# Nanobody substitutions against a polymer-forming cytoskeletal protein

The target is a polymer-forming cytoskeletal family protein from Bacteriovoracales.

Target sequence: MAEYIEIKQQEFSFFGKGSSITGKFNLRGTTRLSSSVEGELTMTDSSDLTIETEGQFLGTINCHNVEIHGRFSGKINATGKVTIFPSAFVKGELIARSINIGPGASVNINGHTLEK

Starting nanobody, numbered sequentially: EVQLQASGGGLVQPGGSLRLSCAASGIDNRFVIYSWYRQAPGKQREVVATIYNERLTDYQDSVEGRFTISRDMAKNTVYLQMNSLKPEDTAVYFCNAERILRGSGDYWGQGTQVTVSS

All structures and binding outcomes here are computed predictions, not measurements.

## Asn29Thr, Arg30Thr, Ile100Phe and Ser104Gly

What happens when CDR1 and CDR3 change together?

The combination is predicted to be roughly neutral, so the starting design remains the baseline, the best design so far. Binder Phe100 reaches much more target surface than isoleucine, but Thr30 gives up arginine's salt bridge to target Glu38. Binder positions 29 and 104 make little contact either way. A gain and a loss may be cancelling.

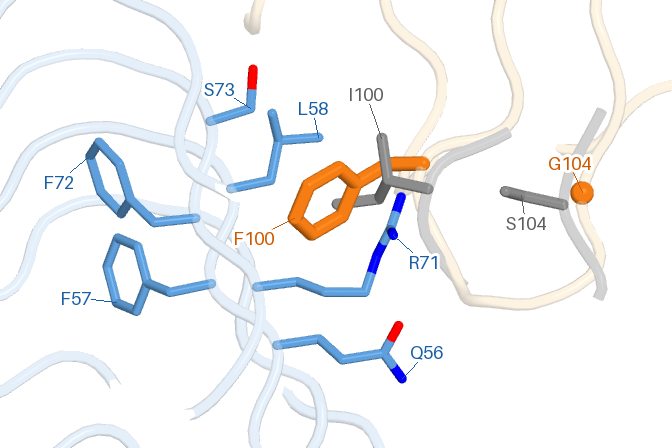
Ile100Phe and Ser104Gly near target Gln56, Leu58 and Arg71, with old side chains gray, new ones orange and target residues blue. In every panel, a dashed line is a polar contact in that particular model; the text follows the consensus of the predictions, so the two can differ.

## Tyr52Phe and Ile100Val

How does removing a hydroxyl in CDR2 and a methyl in CDR3 affect the design?

Predicted affinity is far lower. Binder Phe52 still lies against target Leu58, Ser73 and Gly74, and Val100 still meets Leu58. These contacts do not explain the drop, and neither substitution can be singled out.

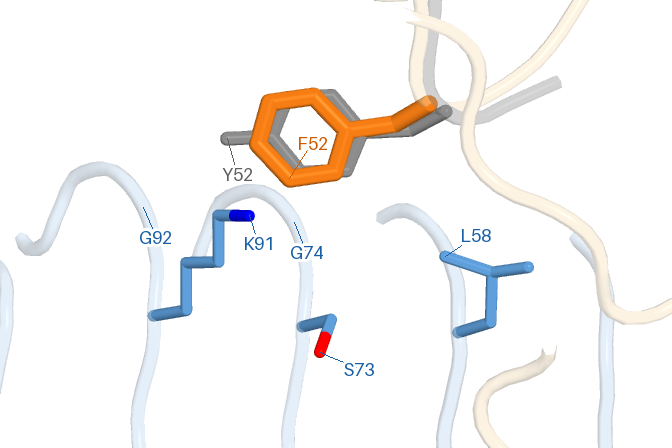
Tyr52Phe beside target Leu58, Ser73 and Gly74.

## Ile100Phe

What does this CDR3 substitution do alone?

It is predicted to be beneficial and becomes the baseline. Isoleucine met only target Leu58. Phenylalanine also covers Gln56, Phe57, Arg71, Phe72 and Ser73, and its backbone hydrogen-bonds to Arg71. The broad ring probably suits this stretch of target strands, and its benefit suggests that the first variant's other substitutions together carried a cost.

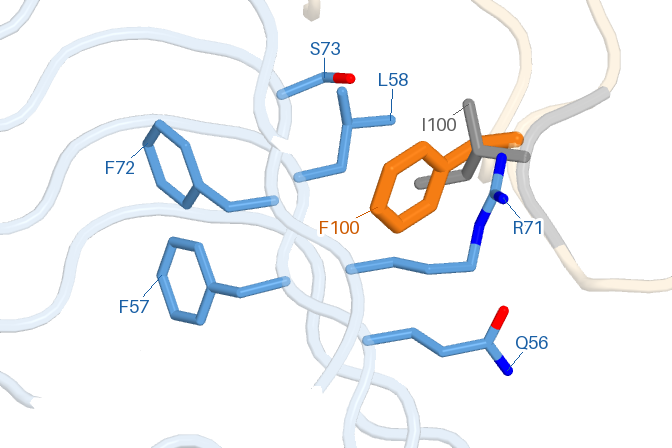
Ile100Phe with target Gln56 to Leu58 and Arg71 to Ser73.

## Tyr52Gln

How does an amide compare with tyrosine in CDR2?

The modelled interface deteriorates sharply. Binder Gln52 keeps target Leu58 and adds hydrogen bonds to Ser73, but loses Gly74. The salt bridge from binder Arg30 to target Glu38 also disappears. New hydrogen bonds apparently cannot replace the fit of tyrosine.

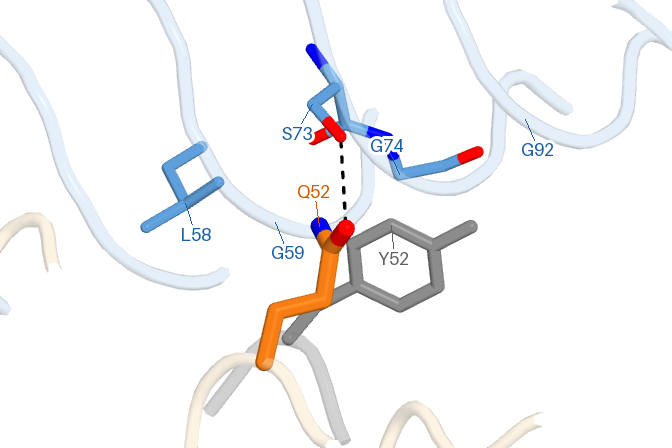
Tyr52Gln near target Leu58, Ser73 and Gly74.

## Val32Ile, Tyr52Asp, Phe100Tyr and Leu101Phe

What follows from changing all three CDRs?

This variant is predicted to be strongly deleterious. It cannot be placed reliably on the target, so its contacts are unknown. Aspartate puts a charge where binder Tyr52 met target Leu58, a plausible cost, but the three enlarged side chains could also contribute.

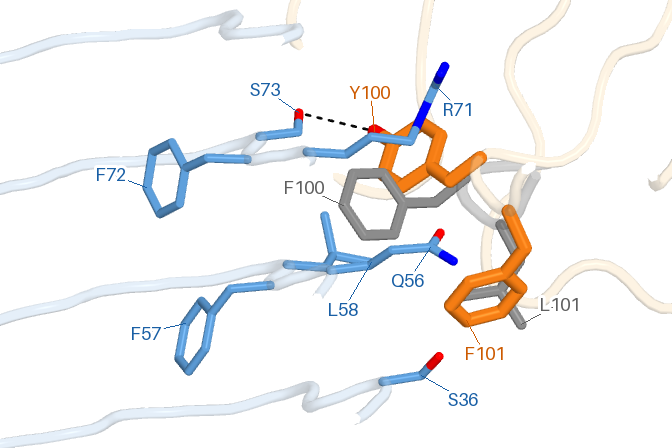
Phe100Tyr and Leu101Phe near target Gln56, Leu58 and Arg71.

## Phe31Arg, Ile33His, Phe100His and Arg102His

How do arginine and histidines fare in CDR1 and CDR3?

Predicted affinity falls steeply, and no dependable binding geometry emerges. In the baseline, binder Phe31 covers target Ser20 and Ser36 to Glu38, while Ile33 and Phe100 meet target Leu58. Making all three polar probably removes much hydrophobic contact, though their effects cannot be separated from that of Arg102His.

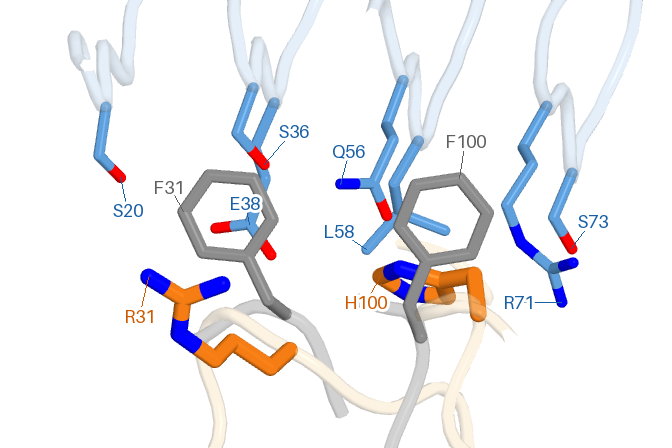
Phe100His and Phe31Arg with target Ser36, Glu38, Leu58 and Arg71.

## Leu101His

What is the effect of histidine at this CDR3 position?

The modelled interface deteriorates. Leucine rested against target Gln56, whereas histidine only grazes Ser36, Gln56 and Arg71. Binder Phe100 loses its backbone hydrogen bond to target Arg71, and binder Arg102 loses packing against Gln56 and Arg71. Leucine may therefore help seat the whole loop.

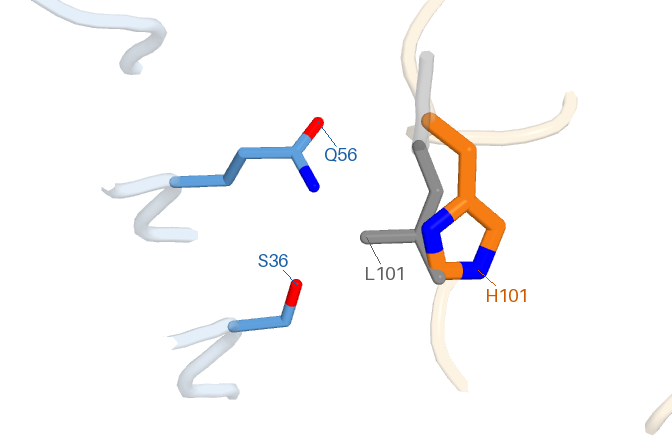
Leu101His beside target Ser36 and Gln56.

## Phe31Glu

How does an acidic side chain behave in CDR1?

It is predicted to be highly deleterious, leaving the binder's position uncertain. Binder Phe31 lay over target Ser20, Ser36, Val37 and Glu38. Glutamate removes the ring and would bring a negative charge near Glu38, both likely penalties.

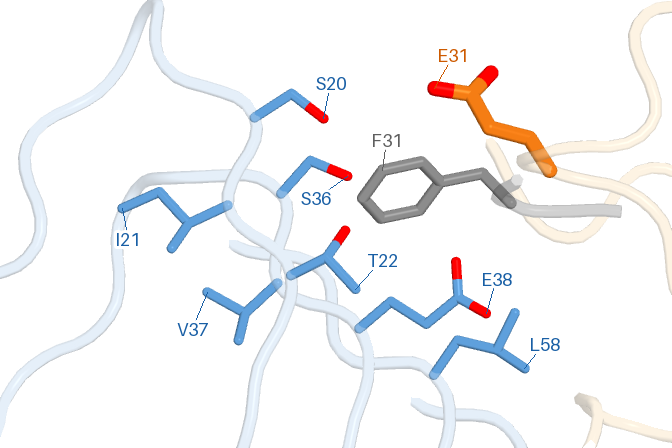
Phe31Glu near target Ser20, Ser36, Val37 and Glu38.

## Phe31Tyr, Val32Lys, Tyr52Val and Ser104Gly

What comes of these substitutions across the three loops?

Predicted affinity is much lower, with no trustworthy model of the complex. Tyr31 keeps a ring, but Val52 has less reach than tyrosine, and Lys32 adds a charge where valine brushed target Leu58. The result does not reveal whether binder position 31 tolerates tyrosine.

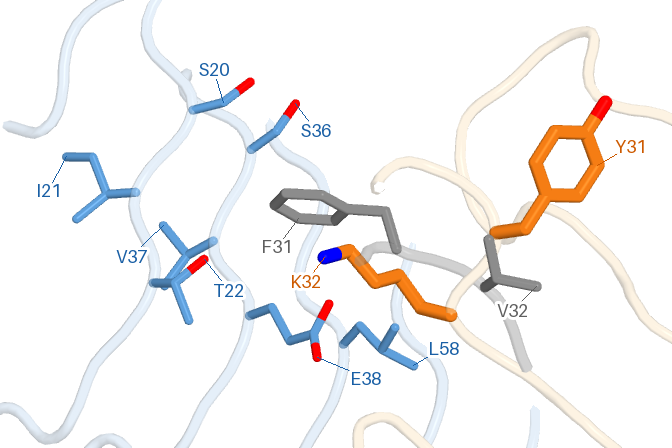
Phe31Tyr and Val32Lys laid onto the baseline's pose, near target Ser36, Glu38 and Leu58.

## Phe31Gln

What does an uncharged polar residue do at this CDR1 position?

The modelled interface deteriorates severely. Binder Gln31 hydrogen-bonds to target Ser36 but loses phenylalanine's packing and its backbone hydrogen bond to Glu38. Neighboring Arg30 also lets go of target Thr22 and Glu38. Since glutamine carries no charge, the missing ring probably matters for Phe31Glu too.

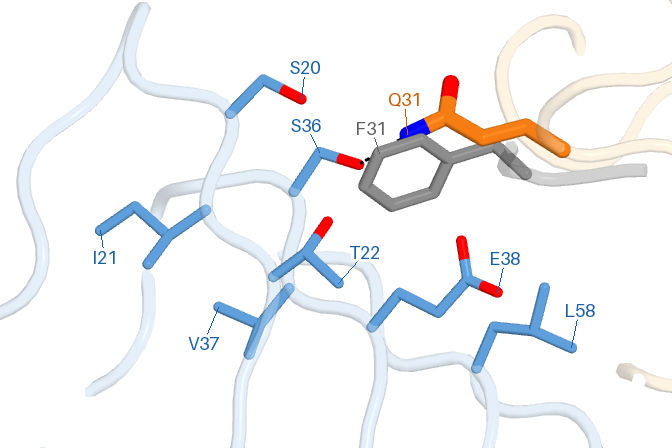
Phe31Gln with target Ser20, Thr22, Ser36 and Glu38.

## Tyr52Glu and Leu101Ile

What results from an acid in CDR2 and a leucine isomer in CDR3?

The pair is predicted to be very deleterious, and the binder finds no convincing placement. Glutamate seems poorly suited to replace binder Tyr52 against hydrophobic target Leu58. Isoleucine's different branching could also disturb the contact with target Gln56.

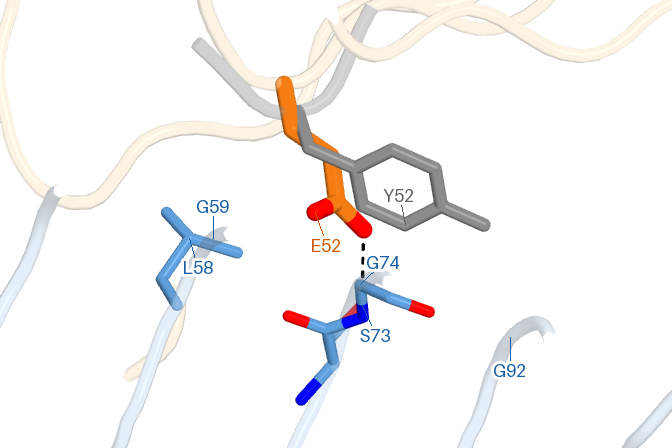
Tyr52Glu near target Leu58, Ser73 and Gly74.

## Arg30Gly, Asn53His, Arg102Thr and Ser104Arg

How does the design respond when two arginines go and another arrives?

Predicted affinity drops greatly, and the complex is too uncertain to interpret. Glycine cannot form binder Arg30's salt bridge to target Glu38. The variant also replaces binder Arg102, which hydrogen-bonded to target Thr53 and Gln56, and may put Arg104 near the like-charged target Arg71. Any of these, or His53, could contribute.

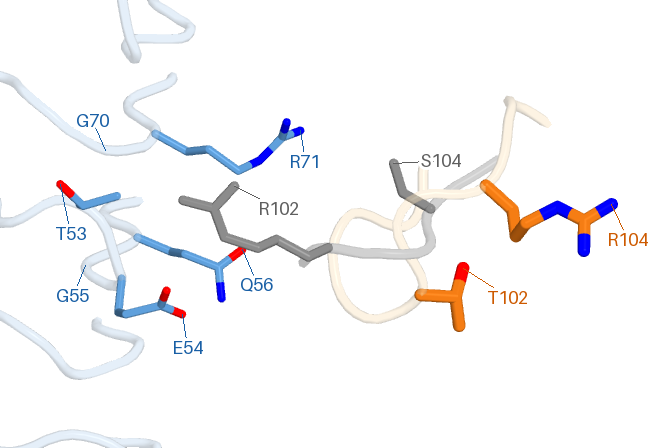
Arg102Thr and Ser104Arg laid onto the baseline's pose, near target Thr53, Gln56 and Arg71.

## Tyr52Ile

How does a branched hydrophobic residue compare in CDR2?

Predicted affinity is lower, though the loss is smaller than with glutamine. Binder Ile52 keeps target Leu58 but misses Ser73 and Gly74, and binder Arg30 and Asn53 lose interactions with target Glu38. Hydrophobicity seems to supply only part of what tyrosine provides.

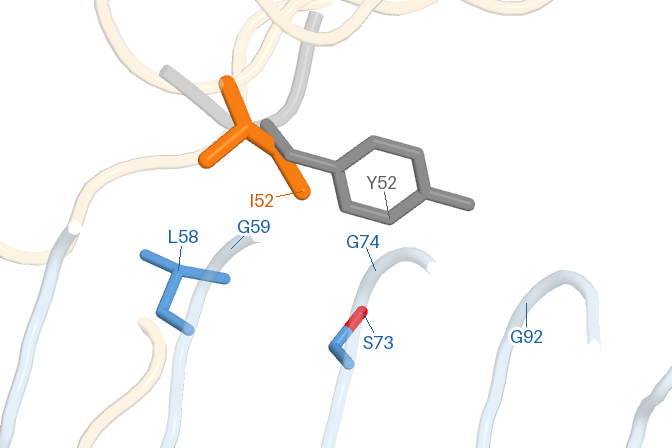
Tyr52Ile beside target Leu58, Ser73 and Gly74.

## Arg30Lys and Phe100Leu

What happens when charge is conserved in CDR1 and hydrophobicity in CDR3?

The modelled interface deteriorates greatly. Binder Lys30 makes no lasting contact, and Phe31 loses its backbone hydrogen bond to target Glu38. Binder Leu100 keeps the bond to target Arg71 and reaches Phe89, but leaves Gln56, Phe57 and Phe72. Shape appears to matter, although the two effects are not separated.

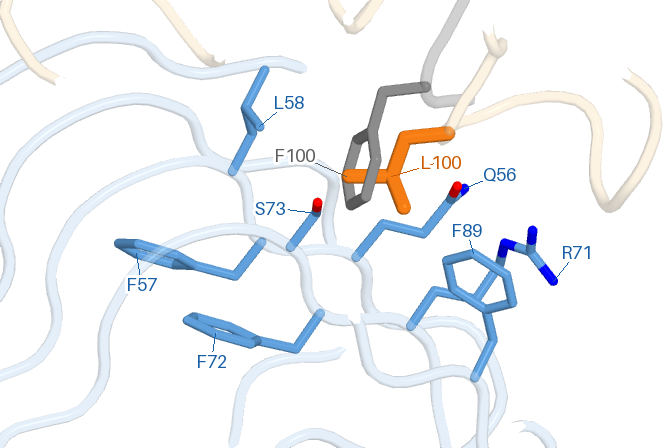
Phe100Leu with target Gln56, Leu58, Arg71 and Phe89.

## Phe31Leu and Arg102Lys

How does a similar pair of swaps fare at other CDR1 and CDR3 positions?

Predicted affinity is far lower, and no reliable arrangement is found. Leucine lacks the flat face binder Phe31 presented to target Ser36 to Glu38, while lysine offers fewer hydrogen-bond donors than binder Arg102 near target Thr53. Either could matter.

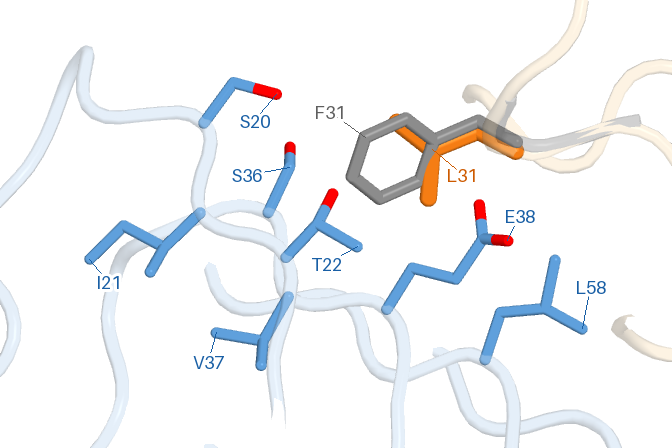
Phe31Leu near target Ser20, Ser36, Val37 and Glu38.

## Leu56Thr and Asp58Ser

What do two small hydroxyl residues do in CDR2?

The modelled interface improves, and this variant becomes the baseline. Binder Thr56 keeps leucine's contacts with target Gly59, Gly74 and Lys75 and adds hydrogen bonds to Thr60. Binder Thr57 gains a backbone hydrogen bond to target Lys75. Ser58 brushes target Lys75 and Glu93, where aspartate had no stable contact. These gains seem to outweigh binder Arg102's lost bonds to target Thr53 and Gln56, but the credit belongs to the pair.

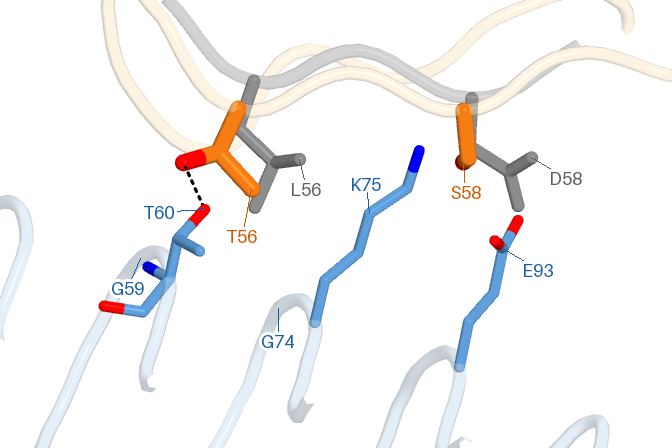
Leu56Thr and Asp58Ser with target Thr60, Lys75 and Glu93.

## Asn53Thr, Arg55Thr, Ser104Gly and Gly105Glu

What is the effect of two threonines in CDR2 alongside two CDR3 substitutions?

The set is predicted to be beneficial and is carried forward. Binder Thr53 retains asparagine's contact with target Glu38 and also reaches Leu58, perhaps through its methyl group. Thr55 gives up arginine's marginal contact with target Glu40, while binder positions 104 and 105 have no persistent contacts before or after. Thr53 is a plausible contributor, but was not tested alone.

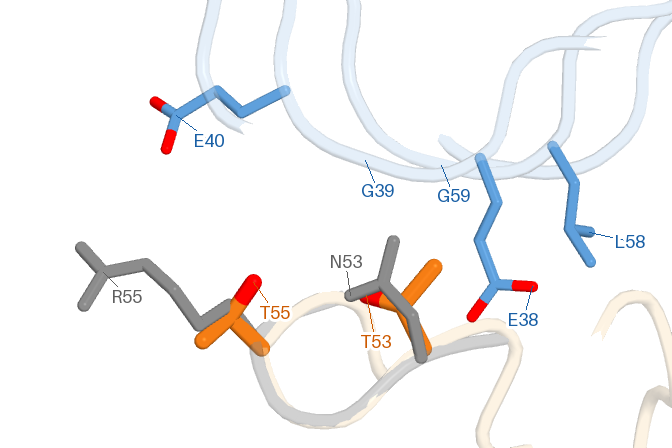
Asn53Thr and Arg55Thr near target Glu38, Glu40 and Leu58.

## What the predictions favor

The best design combines Asn53Thr, Arg55Thr, Leu56Thr, Asp58Ser, Ile100Phe, Ser104Gly and Gly105Glu. Its interface is modelled with confidence, and its predicted affinity is far higher than that of the starting design.

Final nanobody: EVQLQASGGGLVQPGGSLRLSCAASGIDNRFVIYSWYRQAPGKQREVVATIYTETTTSYQDSVEGRFTISRDMAKNTVYLQMNSLKPEDTAVYFCNAERFLRGGEDYWGQGTQVTVSS

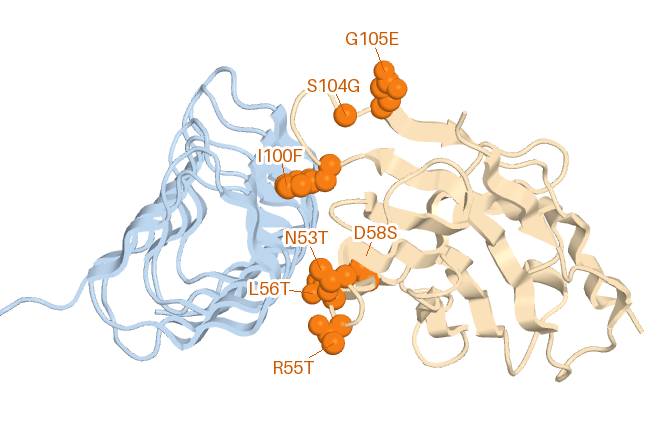
The final complex, with the target pale blue, the binder pale orange and side chains that differ from the start as orange spheres.

The predictions favor three aromatic binder residues lying across the target's strands: Phe31 over Ser20 and Ser36 to Glu38, Tyr52 over Leu58, Ser73 and Gly74, and Phe100 over Gln56 to Leu58 and Arg71 to Ser73. Target Leu58 is the hydrophobic center, also met by binder Ile33 and Thr53.

Around this core, the favored design uses small polar CDR2 residues, with Thr56 and Thr57 hydrogen-bonding to target Thr60 and Lys75. Binder Arg30 and Glu98 form salt bridges to target Glu38 and Lys91, respectively, while binder Leu101 and the Arg102 backbone engage target Gln56.

The predictions argue against glutamate or glutamine at binder position 31, glutamine or isoleucine at 52, and histidine at 101. Even conservative swaps at the aromatic positions call for caution, although their costs appeared only in combinations. New hydrogen bonds are favored where they add to existing packing, and disfavored where they come at the price of a ring.